# Substitutions in a minibinder against an Escherichia coli Rhs protein

Target, from the E. coli type IV secretion protein Rhs: MGLYNLYQLLYDVWHDDSYGTSSIDITGSGDLISLGGHAGLGVAFAKKKGEMLSDICIYATACGHAGIGGGINAAITYSETKSLPTSGVSNSVGVTVGGGVGGHFAYTYVVDVDNPESSTESVGIGAGVDASVMTLACRTWQECWVN

Starting minibinder, 86 residues: SAIRAAKERAIEILEDAIEEERESGGGDEDAEALIVFLLLLLAVLKGDDPREAGKLLIEFTRKMSYGDSTDVMDLVRRRARRRRRR

A model of the two together, with the target as the first chain:
Amino acid sequence: MGLYNLYQLLYDVWHDDSYGTSSIDITGSGDLISLGGHAGLGVAFAKKKGEMLSDICIYATACGHAGIGGGINAAITYSETKSLPTSGVSNSVGVTVGGGVGGHFAYTYVVDVDNPESSTESVGIGAGVDASVMTLACRTWQECWVN
Amino acid sequence: SAIRAAKERAIEILEDAIEEERESGGGDEDAEALIVFLLLLLAVLKGDDPREAGKLLIEFTRKMSYGDSTDVMDLVRRRARRRRRR
């Protein structure tokens, strides 16, 4: 299930001419009723019309959660951001909804605090036992080559 | 796309959670606050303006940091009433 879905996501990204940033990361997450968090490590690359991999970045993200939920999971997350990638530290706020028993699914939507037009949508697929509906506050550390 | 499908599933989960909470018939402030919180998240996901969504989320985060959830609930209630008029 996971490998086929990952292949389909990568295929769609490869044939998508949209402008922005695509990224993939590995995350671990846990929630205890009203509070929780997740952290992840990943890679990002720019998608420009006519260019496939113009900028490449590595990043780490840590988020706090507030809301309703419980459990733990580990997931591979694919994200699309409506802006070009930049080096530095950024802060964002958002929403995540997800869960599962054995398998895990999550949808996440965040906006950059300093540039709200730079929104990111994510889908995560993985393993865990959880259910949660949370707001997020996130900090991301990113280093890019070629900007 | 997978992201659009995931978003639709998230919206469905939120709508189901709101319905379940309303059917529980909570008459106290905590139950109403939970419904208002869920409505806030639903409004963010169903909106078509990222700038408005970001503004709402930033304001919510600030109020939760100060521990004043009453003002946040009033904000979400006003937003929900505006959508119903449409």
């Amino acid at each position: 299930m996971g490998l086929y879905n990952l292949y389909q996501l990568l295929y769609d990204v490869w044939h998508d001419d949209s402008y922005g940033t695509s990224s993939i990361d590995i995350t671990g997450s846990g929630d205890l009723i009203s509070l929780g968090g997740h952290a992840g490590l990943g890679v990002a690359f720019a998608k420009k019309k006519g260019e496939m991999l113009s900028d490449i970045c590595i990043y780490a993200t840590a988020c706090g959660h507030a809301g309703i939920g419980g459990g733990i999971n580990a997931a591979i997350t694919y994200s699309e951001t409506k802006s070009l990638p930049t080096s530095g530290v950024s802060n964002s706020v958002g929403v995540t909804v997800g869960g599962g028993v054995g398998g895990h699914f999550a949808y996440t939507y965040v906006v950059d605090v300093d540039n709200p037009e730079s929104s990111t949508e994510s889908v995560g697929i993985g393993a865990g036992v959880d259910a949660s509906v949370m707001t997020l506050a996130c900090r991301t550390w990113q280093e890019c080559w070629v900007n | 796309s997978a992201i659009r499908a995931a978003k639709e599933r998230a919206i469905e989960i939120l709508e189901d959670a709101i319905e379940e909470e309303r059917e529980s018939g909570g008459g106290d402030e905590d139950a109403e606050a939970l419904i208002v919180f869920l409505l806030l998240l639903l409004a963010v996901l169903k909106g078509d303006d990222p700038r408005e969504a970001g503004k709402l989320l930033i304001e919510f985060t600030r109020k939760m940091s100060y521990g004043d959830s009453t003002d946040v609930m009033d904000l979400v209630r006003r937003r929900a009433r505006r959508r119903r008029r449409r």

The site lay mainly on a hydrophobic surface formed by the target's β-strands. Binder helix 1 covered target Y78, V97, F105, Y107 and V123, helix 2 reached from target I68 across V133 and V95, and helix 3 met target V93, V113 and T135. All structures and binding effects described here were computed rather than measured. Each variant was built on, and compared with, the best sequence up to that point, termed the working design.

## 1. A2I and G54R

Together, A2I and G54R gave a large predicted loss. Binder A2 had only grazed target L9, as had binder G54 with target V111. Both substitutions added bulk, but the variant could not be placed reliably on the target, leaving the cause unclear.

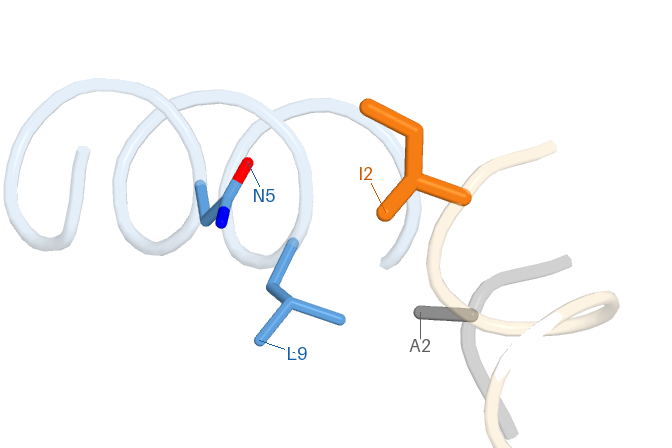
A2I overlaid on the earlier pose near target N5 and L9, with the old side chain gray, the new one orange and target residues blue. Throughout, dashed lines are the polar contacts of just the one model drawn; the text goes by what most predictions agree on, which may be fewer bonds.

## 2. A6Y and L57V

The A6Y and L57V variant was expected to be a much weaker binder. Binder A6 had rested against target F105, Y107 and V123, and binder L57 against target V93 and G94. No dependable pose emerged; tyrosine may have crowded the first site, or valine fallen short of the second.

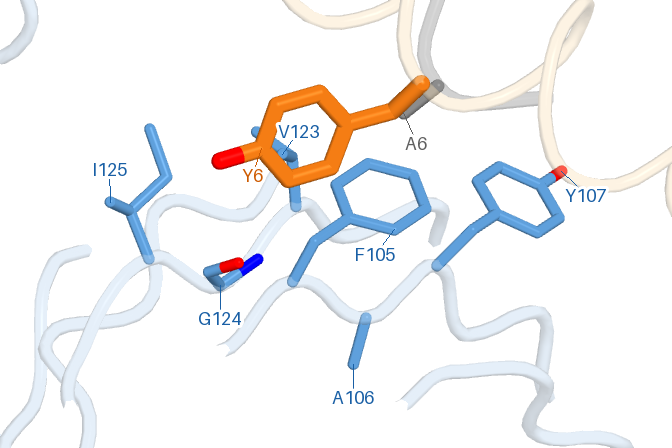
A6Y overlaid on the earlier pose beside target F105, Y107 and V123.

## 3. A6G, F37L and L41S

Combining A6G, F37L and L41S produced a predicted gain, and all three entered the working design. Binder G6 and S41 kept only marginal contact with their former partners, while position 37 retained target G67 and exchanged I68 and T135 for V133. Binder I3 traded target E80 for S122, and binder L38 and M64 reached target V133 and A66, respectively. Smaller side chains may have let the helices settle differently, although no substitution could be credited individually.

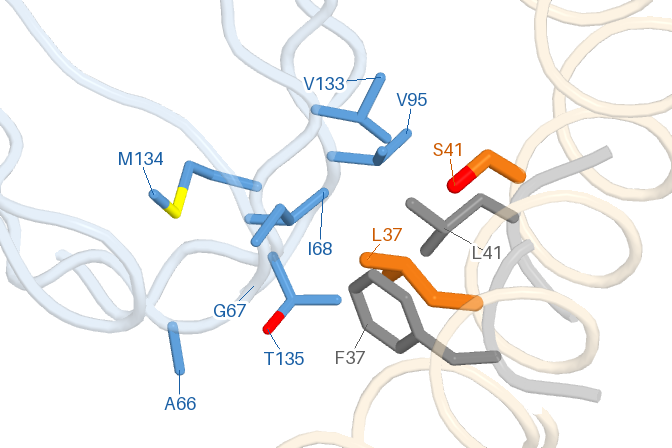
F37L and L41S with target G67, I68, V95, V133 and T135.

## 4. I13E, E29Q and T61R

I13E, E29Q and T61R were jointly expected to hurt greatly, and the binding arrangement became uncertain. Binder I13 had covered target V97 and F105, binder T61 had lain loosely near target V93 and L136, and binder E29 had lacked a stable partner. Charges beside nonpolar surfaces were a plausible liability, since burying them costs hydration.

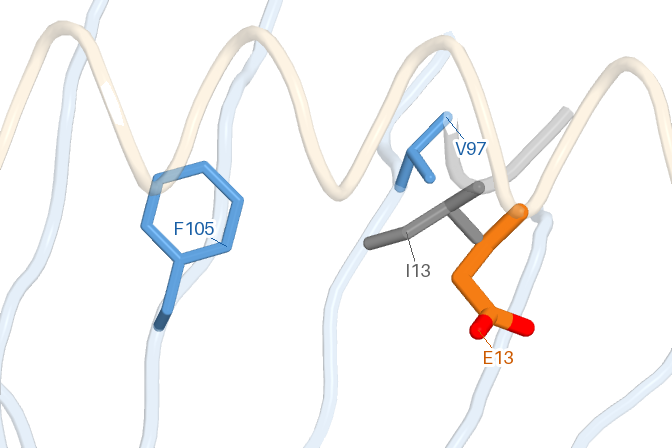
I13E superimposed on the earlier pose at target V97 and F105.

## 5. G54R and T61M

With G54R and T61M, the variant was expected to be a stronger binder, and both were carried forward. These helix 3 positions had previously made only glancing contact. Binder R54 now lay against target V111, V113 and P116 and hydrogen-bonded to the V113 backbone, while binder M61 packed against target V93, T135 and L136.

Arginine's long aliphatic stem and polar tip appeared suited to a nonpolar patch with accessible backbone, and flexible methionine to the neighbouring strands. Their contributions were not separated, but R54, also present in variant 1, was evidently compatible with this background.

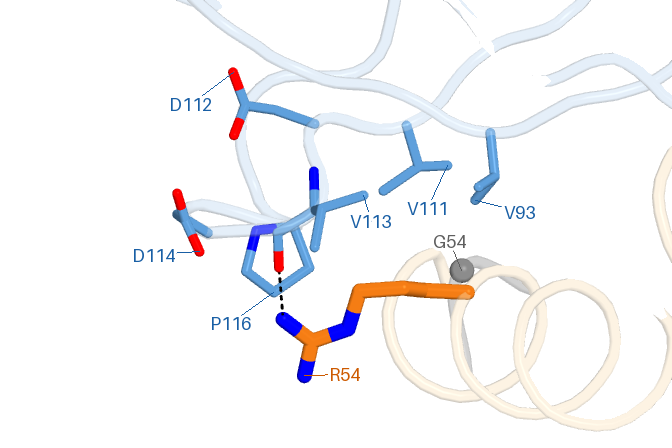
G54R beside target V111, V113 and P116.

## 6. R54V and L57M

R54V with L57M brought a large predicted loss. Binder V54 touched target Y109, giving up the arginine's packing partners and hydrogen bond. Binder M57 kept target T135 but moved from V93 and G94 to V95. Binder P50, F60 and M64 also lost contacts, suggesting a looser hold along helix 3.

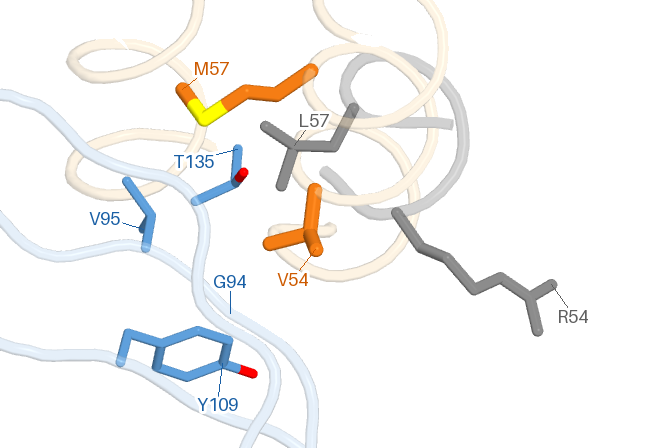
R54V and L57M near target V95, Y109 and T135, with the old binder overlaid on the new pose.

## 7. I13K, L14M and R54K

The combination of I13K, L14M and R54K was expected to hurt. In a shifted pose, binder K13 still met target V97, and binder M14 exchanged target V133 for V95. Binder K54 merely brushed target Y109, V111 and P116 and lacked the backbone hydrogen bond. Positive charge alone apparently did not reproduce arginine's contacts, though the other substitutions may have shared the cost.

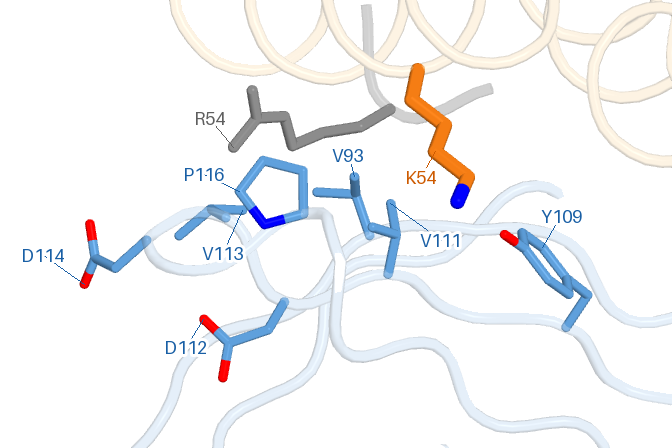
R54K with target Y109, V111, V113 and P116.

## 8. I3M

I3M alone caused a large predicted loss. Binder I3 had nestled among target Y78, E121, S122 and V123, whereas the variant had no trustworthy placement. Because methionine is also hydrophobic, isoleucine's compact, branched shape probably mattered.

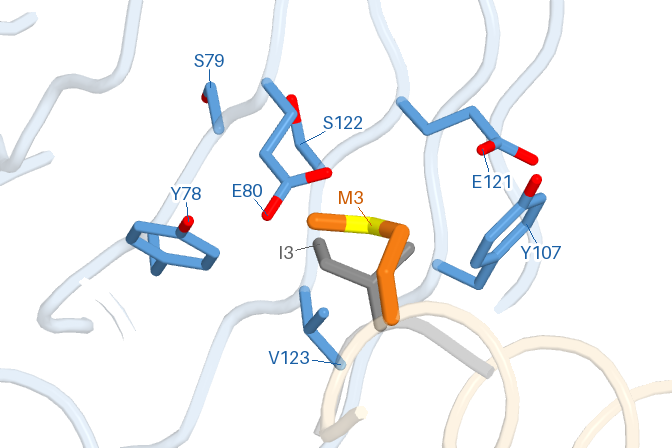
I3M among target Y78, E121, S122 and V123.

## 9. I3N

I3N was expected to make a far weaker binder. The complex could not be modelled with confidence. Asparagine is close to isoleucine in size, but its polar amide was presumably a poor replacement against target Y78 and V123. Neither similar size nor hydrophobicity had sufficed here, and binder I3 remained.

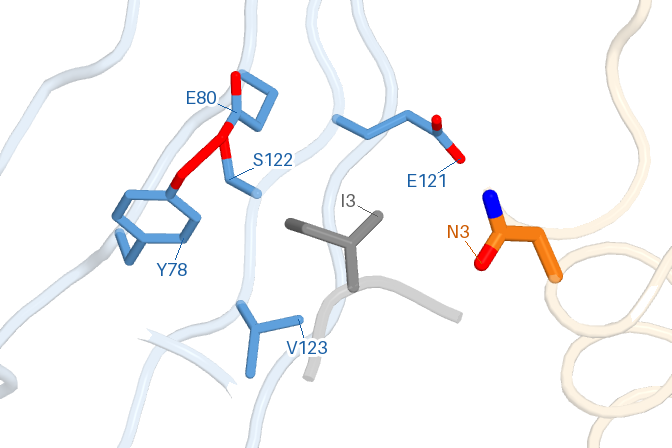
I3N overlaid on the earlier pose near target Y78, E80 and V123.

## 10. F60N and M61L

Pairing F60N with M61L led to a large predicted loss. Binder N60 scarcely reached target T135, which phenylalanine had covered, and binder L61 held target V93 but released T135 and L136. Binder L57 also lost target T135. The shorter side chains seemed to leave this strand poorly covered.

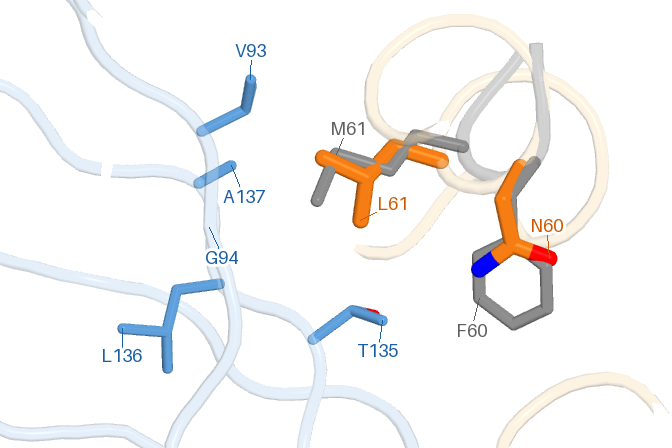
F60N and M61L opposite target V93, T135 and L136.

## 11. K7R and R54A

K7R and R54A together were expected to hurt severely, and no reliable pose was obtained. Binder K7 had lain on target Y107 and formed a salt bridge with target E121. Arginine preserved that charge, whereas alanine removed most of binder R54's side chain, making R54A the likelier, though unisolated, cause.

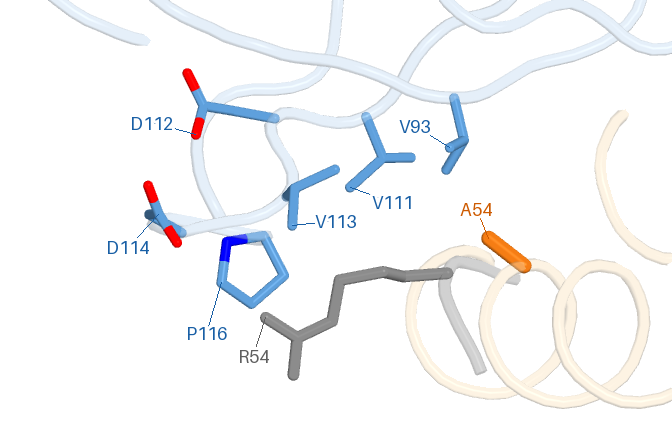
R54A superimposed on the earlier pose beside target V111, V113 and P116.

## 12. F60Y

F60Y was expected to help and joined the working design. Binder Y60 packed against target T135 as phenylalanine had; elsewhere, binder I3 regained target E80 and binder M64 lost target A66. The added hydroxyl may suit a partly polar environment, but it formed no identified hydrogen bond, and the contacts did not clearly explain the gain.

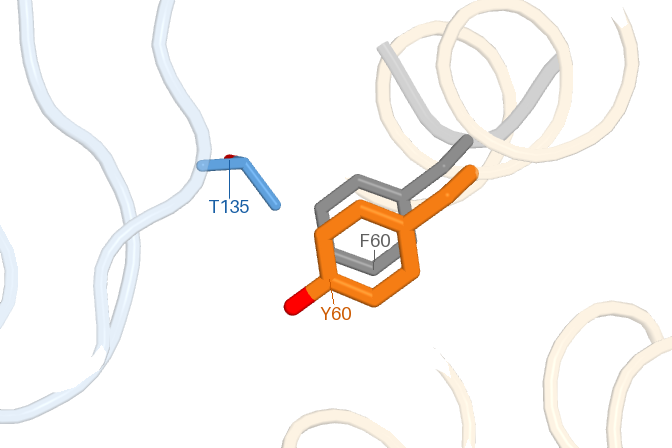
F60Y beside target T135.

## 13. K7R and L37P

Introducing K7R and L37P resulted in a predicted loss. Binder R7 stayed on target Y107 without the salt bridge to E121. Binder P37 kept target I68 but lost G67 and V133, and binder L34 slipped off target I68. Proline, lacking a backbone amide hydrogen, may also have disturbed helix 2.

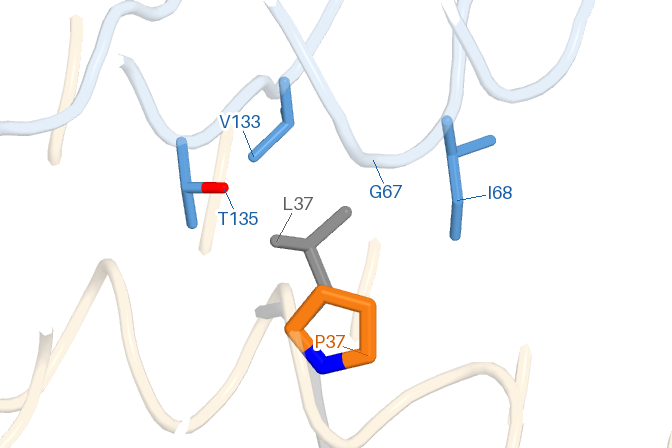
L37P with target G67, I68 and V133.

## 14. K7R

On its own, K7R left predicted binding essentially unchanged, and lysine was retained. Packing against target Y107 persisted while the salt bridge to target E121 disappeared. That bridge therefore seemed dispensable, and proline became the probable source of the loss in variant 13.

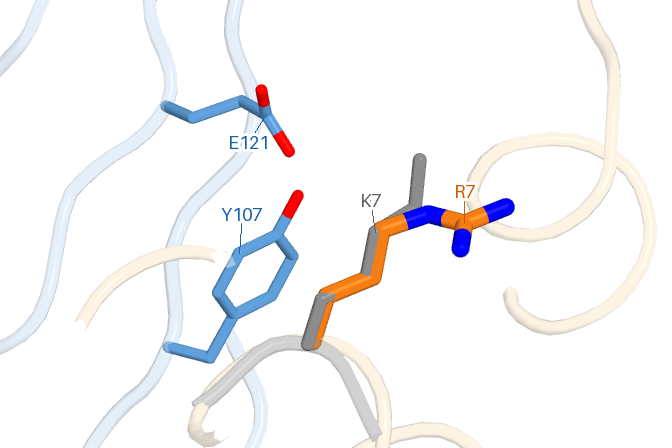
K7R near target Y107 and E121.

## 15. L37A

The L37A variant was expected to be a weaker binder. Leucine had spanned target G67, I68 and V133, whereas alanine only skimmed V133. Since alanine readily forms helices, the loss pointed to missing hydrophobic contact.

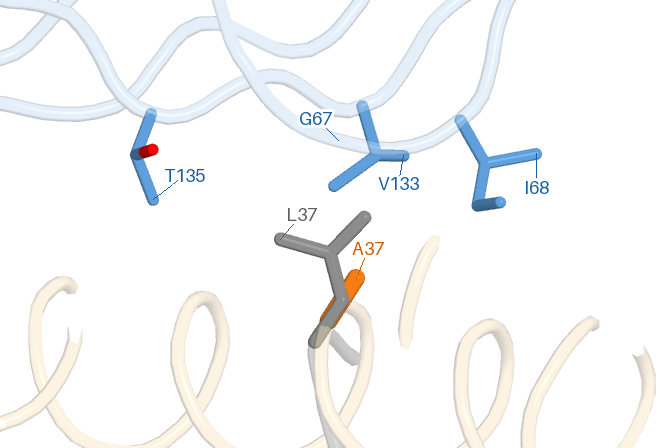
L37A opposite target G67, I68 and V133.

## 16. P50L, R54K and Y60W

For P50L, R54K and Y60W combined, the predicted loss was large. Binder P50 and R54 had both met target P116, and binder Y60 had covered target T135. Without a credible pose the cause remained unresolved, although every replacement of R54 had accompanied a loss.

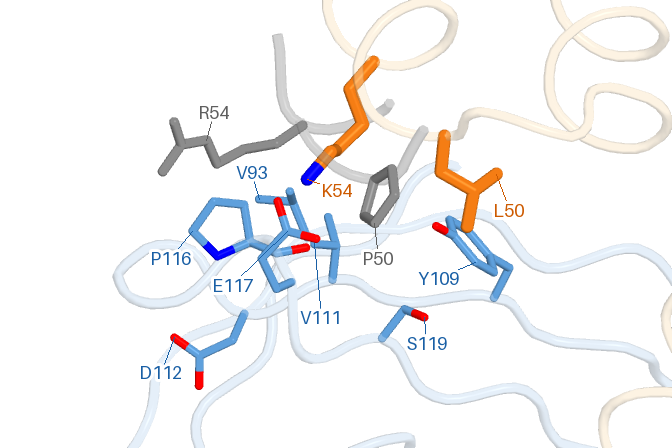
P50L and R54K overlaid on the earlier pose near target V111, P116 and E117.

## 17. R84A

R84A was predicted to make little difference and was not adopted. Neither side chain at this binder loop position engaged the target steadily, consistent with the neutral outcome.

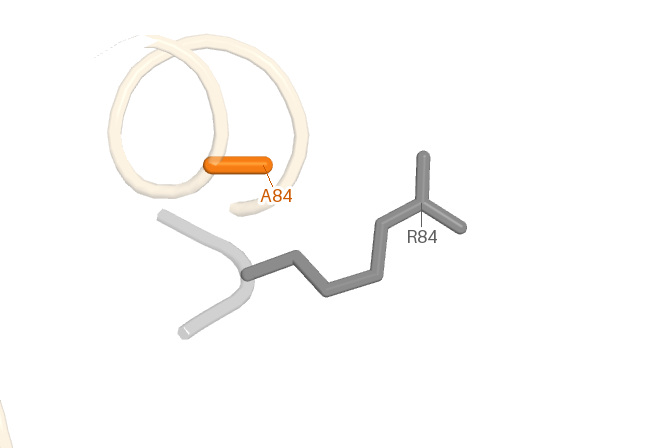
R84A, with no target residue near enough to be drawn.

## 18. A2I, K7R and L37P

A2I, K7R and L37P were collectively expected to hurt. Binder A2 had touched target Q8 and made a backbone hydrogen bond to target D12; isoleucine instead met target Y78 and V123. Binder R7 kept both Y107 and the E121 salt bridge on the target, while binder P37 held target G67 and I68 but lost V133. Proline was again a plausible cause. Because A2I allowed a pose here, its presence alone did not explain variant 1.

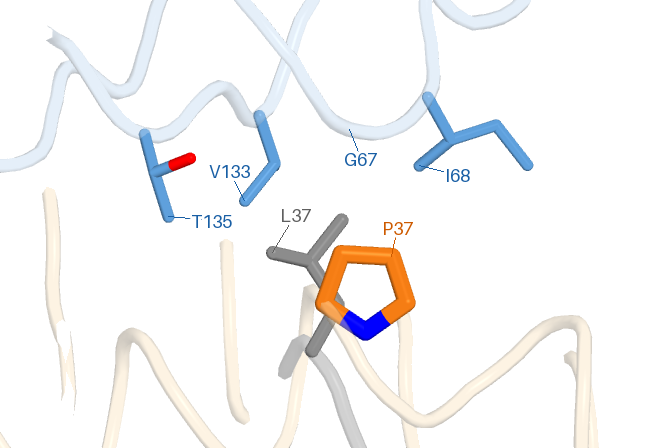
L37P beside target G67, I68, V133 and T135.

## The final design

The best design overall was variant 12, carrying A6G, F37L, L41S, G54R, F60Y and T61M. It was expected to be a much stronger binder than the starting sequence, and its interface was modelled with confidence.

Final sequence: SAIRAGKERAIEILEDAIEEERESGGGDEDAEALIVLLLLSLAVLKGDDPREARKLLIEYMRKMSYGDSTDVMDLVRRRARRRRRR

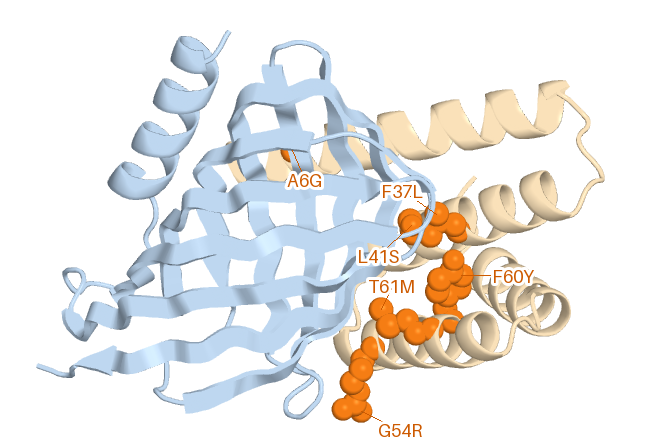
The final complex, with the target pale blue, the binder pale orange and side chains differing from the start as orange spheres.

## What the target wants from a binder

The predictions favored close hydrophobic coverage of the target's strands. On binder helix 1, the clearest preference was isoleucine at position 3, against target Y78 and V123. Binder position 7 accepted lysine or arginine over target Y107, and nonpolar A10, I13 and L14 of the binder covered target V97. On helix 2, leucine at position 37 was preferred to alanine or proline against target G67, I68 and V133. Small residues at binder positions 6 and 41 were favored as a group with L37.

On helix 3, the predictions favored arginine at position 54, reaching the target V113 backbone, together with methionine at 61 against target V93, T135 and L136. Tyrosine was preferred to phenylalanine at binder position 60, over target T135.

Single substitutions argued against methionine or asparagine at binder position 3 and alanine at 37. Less directly, combined substitutions argued against bulk at 6, charge at 13, proline at 37, replacing R54 or L57, and shortening the side chains at 60 and 61.